Engineer: What chemical problem does this site pose? The target is reactive intermediate/imine deaminase from unclassified Betaproteobacteria, and the binder is an antibody Fv.

Analyst: It mixes charges with greasy patches. D5, E10, D50 and E53 are acidic, R59 and K84 are basic, and L12, V22, I52 and V56 offer hydrophobic surface. A binder has to pair the charges without leaving the greasy parts uncovered. Everything discussed here, structures and outcomes alike, is plausible but unverified prediction from a structural model.

Engineer: Here are the sequences. Numbering is sequential along each chain; HC or LC marks a binder residue, and the others belong to the target.

Target: MIPVDPHTGERLHGTLTSEAHVIFGNLKLLLEAAGSSLDRLVQVHALIYDSIEYDVLNRVYRQYVANGPPARTVWSAQIEAGFKVQLDVIAAA

Starting design, the first reference: VH: QVQLQESGPGLVKPSETLSLTCTVSGGLDSSSYWSWIRQPPGKGLEWIGYIYLRGRIDYNPSLKSRVTISVDTSKKQFSLKLSSVTAADTAVYYCARLRYLGYGLAFDIWGQGTMVTVSS VL: QSALTQPASVSGSPGQSITISCTGTSSDVVGIIYVSWYQQHPGKAPKFMIYDDSNRASGVSNRFSGSKSGNTASLTISGLQAEDEADYYCSSDMVRNILAFGGGTKLTVL

Predicted complex (target, then binder):
Amino acid sequence: MIPVDPHTGERLHGTLTSEAHVIFGNLKLLLEAAGSSLDRLVQVHALIYDSIEYDVLNRVYRQYVANGPPARTVWSAQIEAGFKVQLDVIAAA
Amino acid sequence: QVQLQESGPGLVKPSETLSLTCTVSGGLDSSSYWSWIRQPPGKGLEWIGYIYLRGRIDYNPSLKSRVTISVDTSKKQFSLKLSSVTAADTAVYYCARLRYLGYGLAFDIWGQGTMVTVSS
Amino acid sequence: QSALTQPASVSGSPGQSITISCTGTSSDVVGIIYVSWYQQHPGKAPKFMIYDDSNRASGVSNRFSGSKSGNTASLTISGLQAEDEADYYCSSDMVRNILAFGGGTKLTVL
Repeated sequence: MIPVDPHTGERLHGTLTSEAHVIFGNLKLLLEAAGSSLDRLVQVHALIYDSIEYDVLNRVYRQYVANGPPARTVWSAQIEAGFKVQLDVIAAA
Repeated sequence: QVQLQESGPGLVKPSETLSLTCTVSGGLDSSSYWSWIRQPPGKGLEWIGYIYLRGRIDYNPSLKSRVTISVDTSKKQFSLKLSSVTAADTAVYYCARLRYLGYGLAFDIWGQGTMVTVSS
Repeated sequence: QSALTQPASVSGSPGQSITISCTGTSSDVVGIIYVSWYQQHPGKAPKFMIYDDSNRASGVSNRFSGSKSGNTASLTISGLQAEDEADYYCSSDMVRNILAFGGGTKLTVL
């Protein structure tokens, strides 16, 4: 999942922090619509531009997934359209 | 102790390129975002852009087509070029250090600023 | 128009408390995220005061406090003093704009 406006589909570029907040807000909406929640995450794969900044991502992550976060893999890569963060997740039903 | 100092011409002709340099006395650490901000006389602060030495540059979308920020780590300097200037580009120009002190970015150290006037 | 809205001016008497607001636009998906505050005296560079909504920068008096509720951040100055007369700017991580400053608030001490 990349940072997009959930109503218009507009691609939303920002800082690492603001892009992460867009993604987590969208995941919350998606998971709740499917009868799940952010608290039911089993696995998270994160792509960030520079892995030395993953502590910034972790600070945002903890605001959304406070209760024992799932197994998480973080990769450093150039992301589609120059985004700073992308998340792919697996959640329990 | 890190100190930032702007330098460059105070007068630039319309349609030319404004060019400024910021010298960083403690050197350019790779975890900071080295930033330019401007302030037209009597007006507010406007963020121009930053360079992150580990490979990222972001520009204010309103200025992006005219702005270039670059770095020379051996000289402990980063620079601003703003092309095709008009009178609307007359401002005090600041360099600043931007970094994550927690969750968000903050400008924790500022240069003194340099006035640039765009006039015929 | 700034993406962050501040009142143009506020005023107070010595010893009073005043509050300066900073509100994000209602159309932004994330609104204001982590607000920092800067004080600027005439002819001087901005001074770093607050980060992450409420954390004071090193050396900043505890008379300055920050908070955020919903899409509005606030800077409160208690025990107002003449030297507090300055312009105050908020800044936030944003989407679309990347980073933004508020338009600034002139504080006058009467």

Engineer: Start in CDR-L1, with LC V30->G and LC G31->Y together. What was there?

Analyst: LC V30 packs on H21 and V22, while LC G31 has no steady target contact. The mutant is superior by the score and becomes the reference. LC G30 now touches nothing steadily, and LC Y31 only grazes H21 and V22. The larger aromatic residue may take over this patch, but such light contacts hardly explain the gain, and the two changes aren't separated.

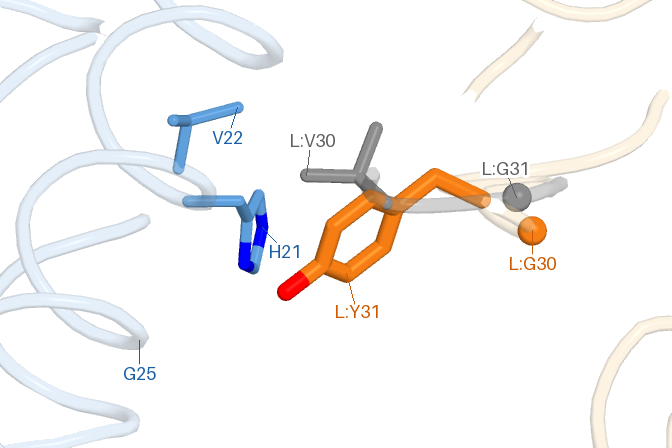
Close-up of LC V30->G and LC G31->Y, with the old binder laid onto the new pose: old side chains gray, new ones orange, and target residues H21, V22 and G25 blue. Dashes in these pictures mark polar contacts in a single prediction; only those that persist from model to model count as bonds in the text.

Engineer: Next, the heavy chain: HC Y33->T in CDR-H1 with HC Y103->I in CDR-H3.

Analyst: HC Y33 hydrogen-bonds to E53, and HC Y103 packs on R59 and Q63. This mutant is expected to be a weaker binder, so the reference stays. HC T33 loses E53, probably because it is shorter. HC I103 still packs on R59 and gains a backbone hydrogen bond to T17, but its Q63 packing goes. Nearby, HC Y100 loses its hydrogen bond to T17. The pair leaves the blame shared.

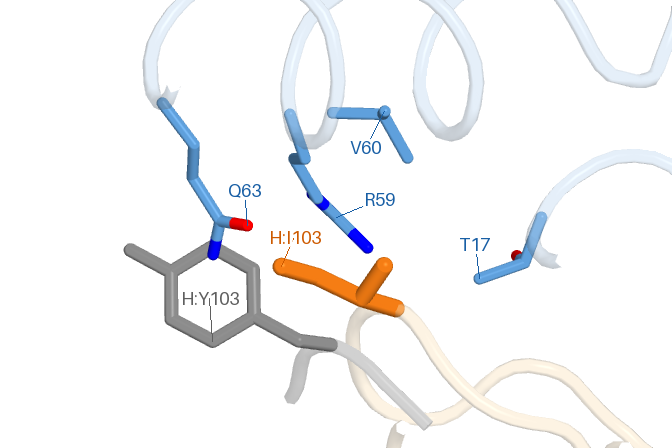
Close-up of HC Y103->I with target residues T17, R59, V60 and Q63.

Engineer: Then HC G102->D alone, in CDR-H3 beside R59.

Analyst: HC G102 makes only slight contact with R59. The change is predicted to destabilize the complex, and the reference is kept. HC D102 does form a backbone hydrogen bond to R59, though HC Y100 stops packing there. An acid near an arginine sounds favorable, so the contacts don't really explain this result.

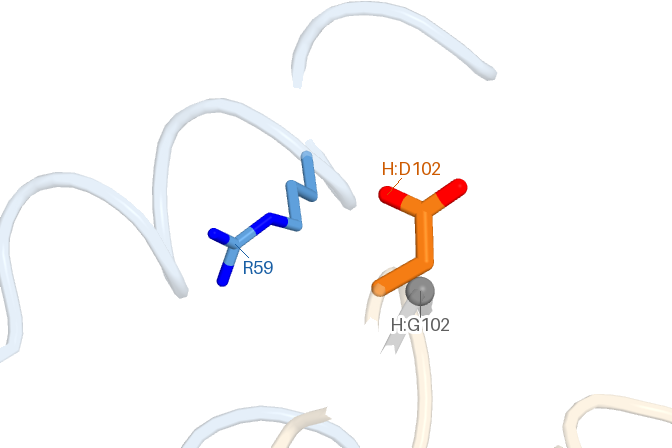
Close-up of HC G102->D with target residue R59.

Engineer: What about HC S30->Q and HC Y33->E, both in CDR-H1?

Analyst: HC S30 has no steady target contact; HC Y33 holds its hydrogen bond to E53. Predicted affinity decreases sharply, and the reference stands. The model gives no trustworthy placement for the mutant, so its new contacts are unknown. One likely factor is repulsion between HC E33 and E53, both negative.

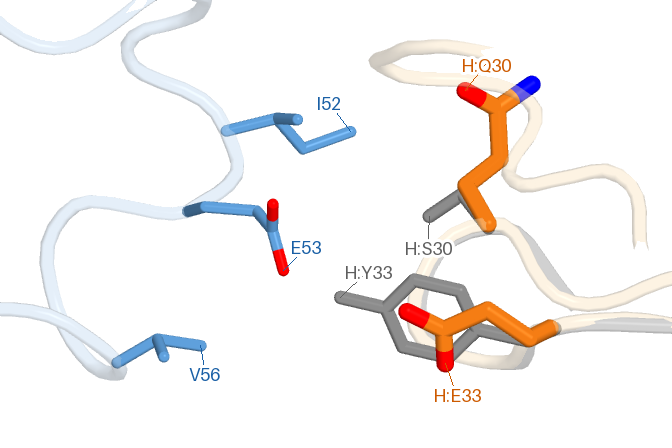
Close-up of HC Y33->E and HC S30->Q, with the mutant laid onto the earlier design's pose, and target residues I52, E53 and V56.

Engineer: Now HC Y50->F in CDR-H2 with HC Y100->L in CDR-H3.

Analyst: HC Y50 just brushes T15. HC Y100 does more: it hydrogen-bonds to T17 and packs on V56 and R59. The mutant is far inferior by the score and is not carried forward. Its pose is too uncertain to read contacts from. Leucine has neither a hydroxyl nor an aromatic ring, which may matter at position 100, but HC Y50->F could contribute.

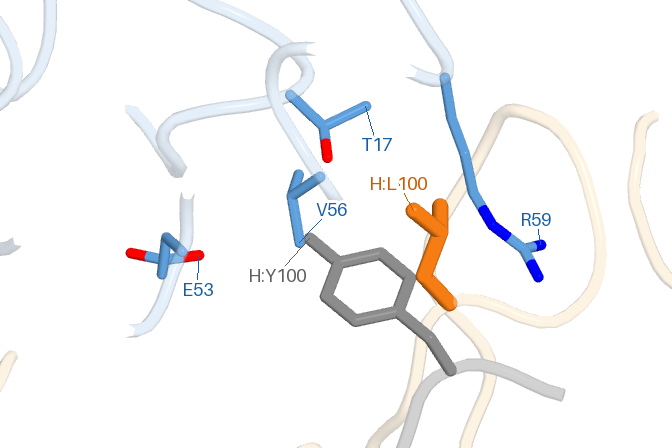
Close-up of HC Y100->L with target residues T17, E53, V56 and R59.

Engineer: Try HC Y52->M, a single change in CDR-H2.

Analyst: HC Y52 packs on the target's I52. Predicted affinity is essentially unchanged, so the reference remains. HC M52 packs on the same isoleucine, and HC R56 gains packing on K84. Both side chains can offer hydrophobic surface, which probably explains the tolerance.

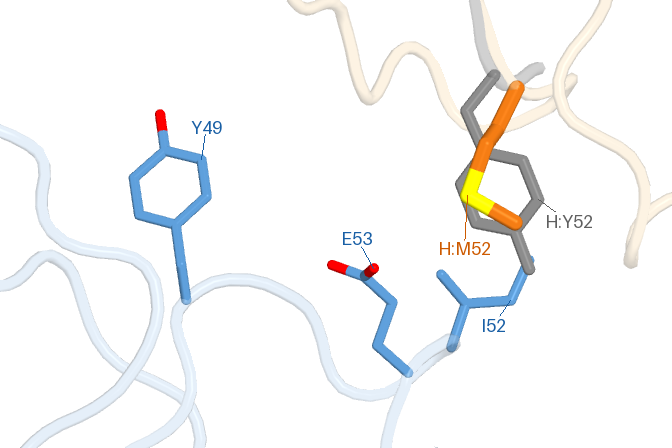
Close-up of HC Y52->M with target residues Y49, I52 and E53.

Engineer: One position along, HC L53->F.

Analyst: HC L53 has no steady target contact. With phenylalanine the mutant is expected to be a stronger binder, and it becomes the reference. HC F53 packs on I52, and HC R54 regains a salt bridge with D50. The bigger aromatic side chain likely covers hydrophobic surface that leucine left open.

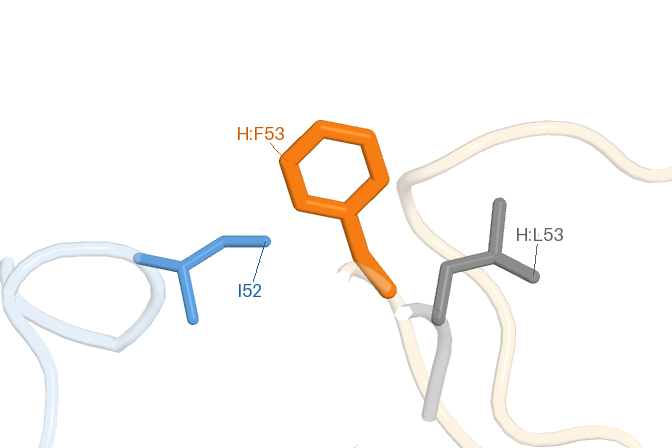
Close-up of HC L53->F with target residue I52.

Engineer: With that in place, consider HC Y52->F plus LC M94->L in CDR-L3.

Analyst: HC Y52 packs on I52 and E53, and LC M94 lightly touches H13, G14 and S18. The mutant is inferior by the score, leaving the reference as it was. HC F52 keeps the same packing, and LC L94 gains a backbone hydrogen bond to S18. Meanwhile LC R96 loses its backbone pairing with H13, which may contribute; the culprit among the two changes is unresolved.

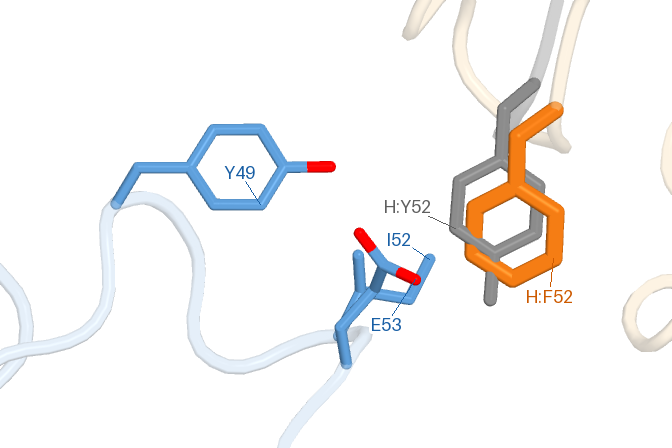
Close-up of HC Y52->F with target residues Y49, I52 and E53.

Engineer: Back to position 33: HC Y33->K, together with LC Y34->Q in CDR-L1.

Analyst: HC Y33 hydrogen-bonds to E53. LC Y34 packs on T17 and H21 and hydrogen-bonds to H21 and Q63. The double change is predicted to stabilize the complex, and it is the new reference. HC K33 forms a salt bridge with E53, while LC Q34 has no steady contact. HC F53 also spreads onto Y49 and D50. Opposite charge at E53 plausibly outweighs what LC Y34 gave up, though neither change was tested alone.

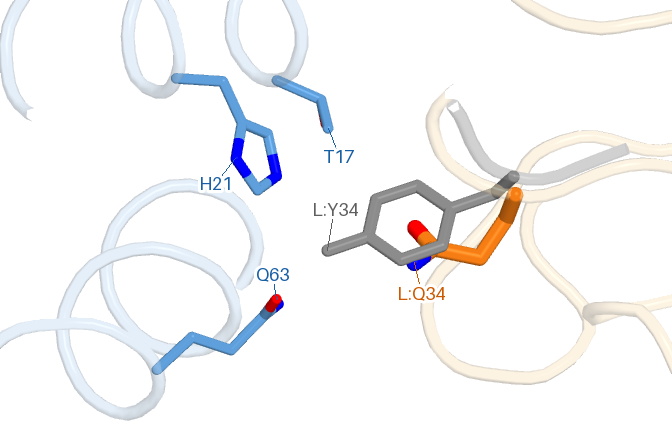
Close-up of LC Y34->Q with target residues T17, H21 and Q63.

Engineer: In CDR-L3, LC V95->F and LC R96->T.

Analyst: LC V95 packs on L12, H13, S18 and V22. LC R96 makes salt bridges with D5 and E10, packs on L12 and pairs backbone to backbone with H13. Predicted affinity decreases, and the reference holds. LC F95 covers S18, H21 and V22, but LC T96 only skims L12 and H13. A neutral threonine cannot replace the salt bridges, a likely part of the loss. LC D28 gains a hydrogen bond to H7, evidently not enough to compensate.

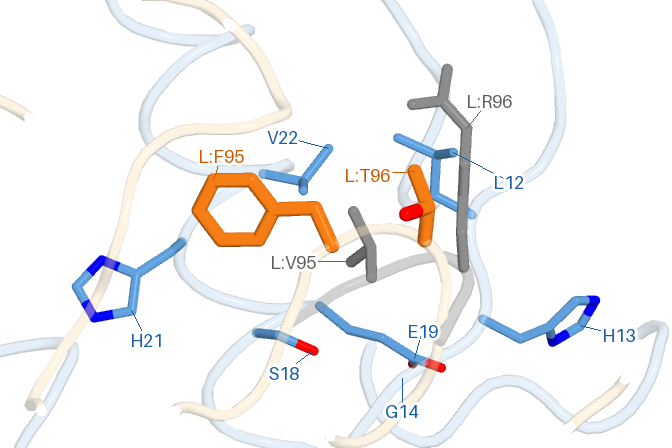
Close-up of LC V95->F and LC R96->T with target residues L12, H13, G14, S18, E19, H21 and V22.

Engineer: HC G102->D again, now alongside LC V95->S.

Analyst: HC G102 has a backbone hydrogen bond to R59, and LC V95 packs on L12, H13, S18 and V22. This mutant is expected to be a weaker binder and is set aside. HC D102 keeps its backbone bond, but LC S95 has only faint contact with those four residues, and LC R96 loses its pairing with H13. Serine is smaller and more polar, so weaker hydrophobic packing is a reasonable suspect, alongside the aspartate that already fared worse alone.

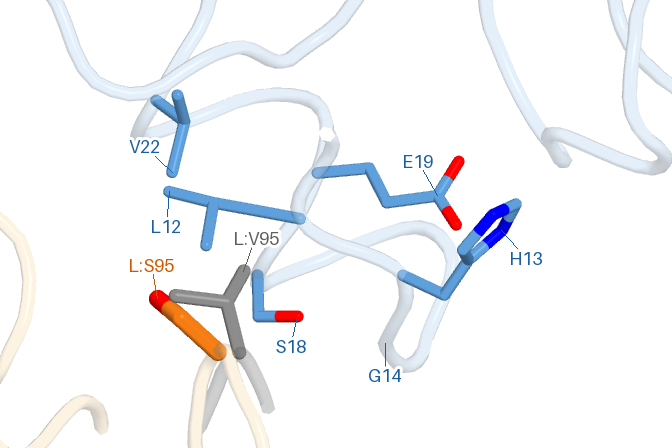
Close-up of LC V95->S with target residues L12, H13, G14, S18, E19 and V22.

Engineer: What of two asparagines, LC D93->N and LC I98->N?

Analyst: LC D93 hydrogen-bonds to T15 and packs on it; LC I98 packs on G14. The pair is predicted to destabilize the complex severely, so the reference is unchanged. No reliable pose shows what the asparagines do. One change removes a charge and the other puts a polar group in place of a hydrophobic one; either could hurt.

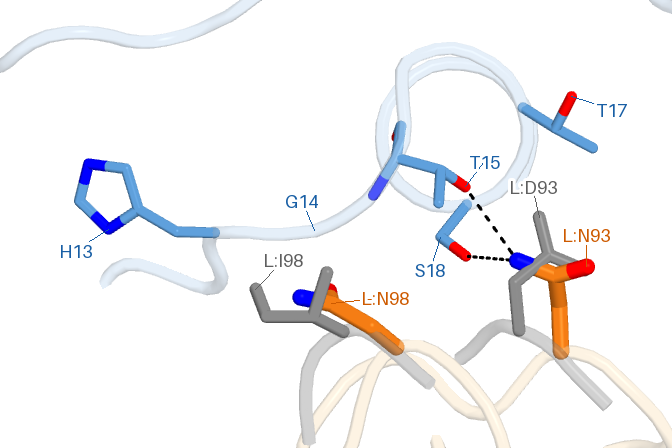
Close-up of LC I98->N and LC D93->N with target residues H13, G14, T15, T17 and S18.

Engineer: Now HC D58->G in CDR-H2 and LC I33->Q in CDR-L1.

Analyst: HC D58 forms a salt bridge with K84, and LC I33 packs on S18 and H21. The mutant is far inferior by the score; the reference stays. Its placement is again unreliable. Glycine has no charge to offer K84, which probably costs something, but the polar glutamine may share the blame.

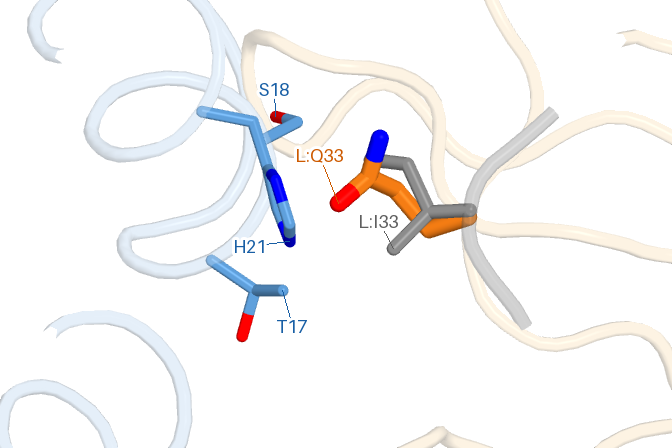
Close-up of LC I33->Q, with the mutant laid onto the earlier design's pose, and target residues T17, S18 and H21.

Engineer: HC F53->L, with HC Y100->F?

Analyst: HC F53 packs on Y49, D50, I52 and E53. HC Y100 hydrogen-bonds to T17 and packs on V56. Predicted affinity decreases, and neither change is kept. HC L53 loses all steady contact; HC F100 still packs on V56 but, lacking the hydroxyl, loses T17. HC Y52 shifts to I52 and E53, apparently without making up the difference.

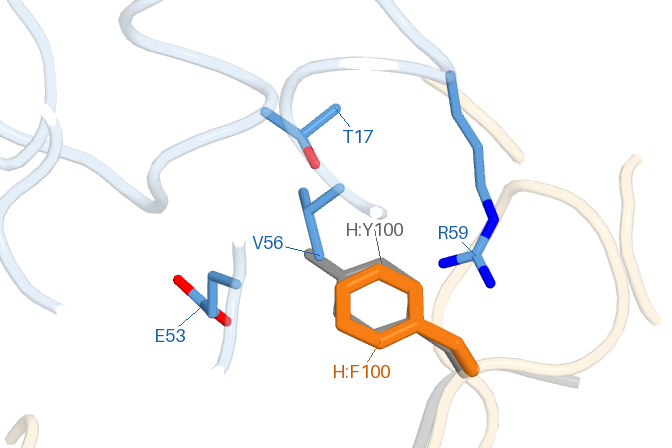
Close-up of HC Y100->F with target residues T17, E53, V56 and R59.

Engineer: And HC F53->L with HC D58->G?

Analyst: HC F53 has the same broad packing, and HC D58 its salt bridge with K84. This mutant is expected to be a much weaker binder, so the reference survives. Neither new residue makes steady contact, and HC R56 loses its hydrogen bond to the backbone of Y49. HC Y52 again moves onto I52 and E53. Lost aromatic packing and a lost charge pair both fit, in unknown proportion.

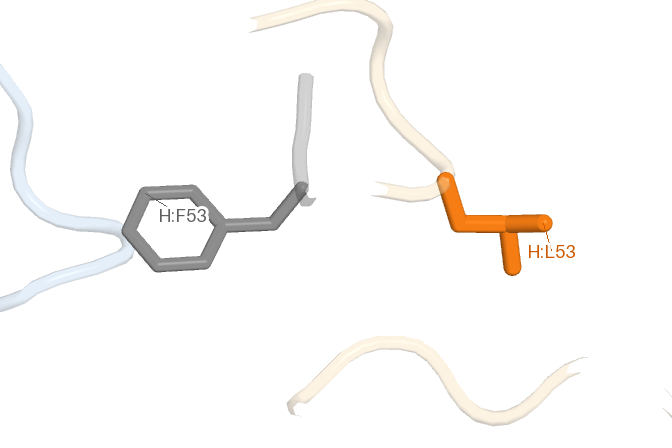
Close-up of HC F53->L, with the old binder laid onto the new pose and no target residue close enough to be drawn.

Engineer: Last, HC K33->Y with HC Y100->H.

Analyst: HC K33 holds the salt bridge with E53; HC Y100 bonds to T17 and packs on V56. The mutant is predicted to destabilize the complex strongly, and the reference is retained. HC Y33 makes a hydrogen bond to E53 instead. HC H100 keeps both T17 and V56 and adds R59. Losing the charge pair may matter, but these contacts don't account for so large a drop.

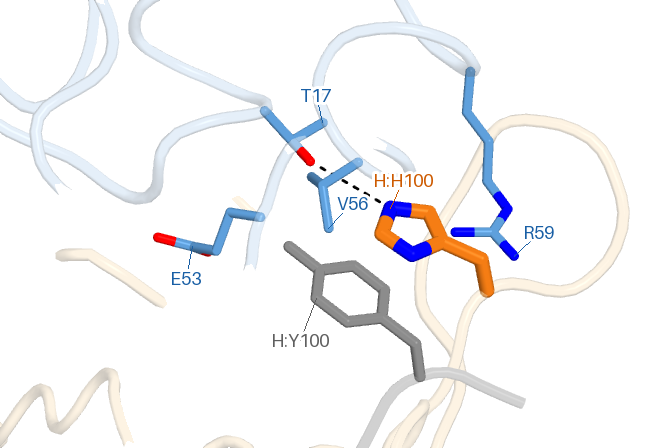
Close-up of HC Y100->H with target residues T17, E53, V56 and R59.

Engineer: So which design is best overall?

Analyst: The reference that came from HC Y33->K and LC Y34->Q, which also carries HC L53->F, LC V30->G and LC G31->Y. It is far superior to the starting design by the score.

Final design: VH: QVQLQESGPGLVKPSETLSLTCTVSGGLDSSSKWSWIRQPPGKGLEWIGYIYFRGRIDYNPSLKSRVTISVDTSKKQFSLKLSSVTAADTAVYYCARLRYLGYGLAFDIWGQGTMVTVSS VL: QSALTQPASVSGSPGQSITISCTGTSSDVGYIIQVSWYQQHPGKAPKFMIYDDSNRASGVSNRFSGSKSGNTASLTISGLQAEDEADYYCSSDMVRNILAFGGGTKLTVL

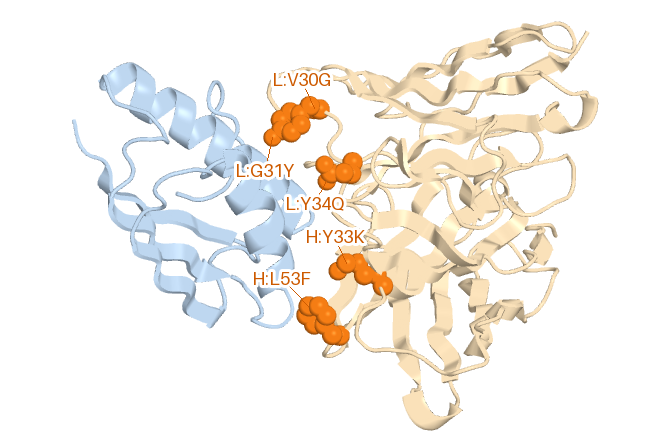
The whole final complex, with the target pale blue, the binder pale orange, and the side chains that differ from the start as orange spheres.

Engineer: What does this target want from a binder?

Analyst: The predictions favor matched charges around a greasy middle. On the heavy chain, position 33 faces E53: lysine is in the best design, tyrosine can hydrogen-bond there, and glutamate is best avoided. Position 53 favors phenylalanine over leucine, the clearest lesson because that change was tested alone. HC D58 looks worth keeping for K84, since both mutants with glycine there fall far behind, though each carried a second change. HC Y100 also looks worth keeping: leucine, phenylalanine and histidine all appear in losing mutants, never alone. HC G102 should stay glycine, for reasons the contacts don't reveal, while HC Y52 tolerates methionine.

On the light chain, the predictions favor arginine at 96 for D5 and E10, and a compact hydrophobic valine at 95 near L12 and V22. They also favor keeping LC I33, LC D93 and LC I98, although only paired changes tested these. LC Y31 belongs to the best design, but its own share of the gain is unknown. Above all, avoid placing like charge against E53, or giving up charge partners and hydrophobic cover together.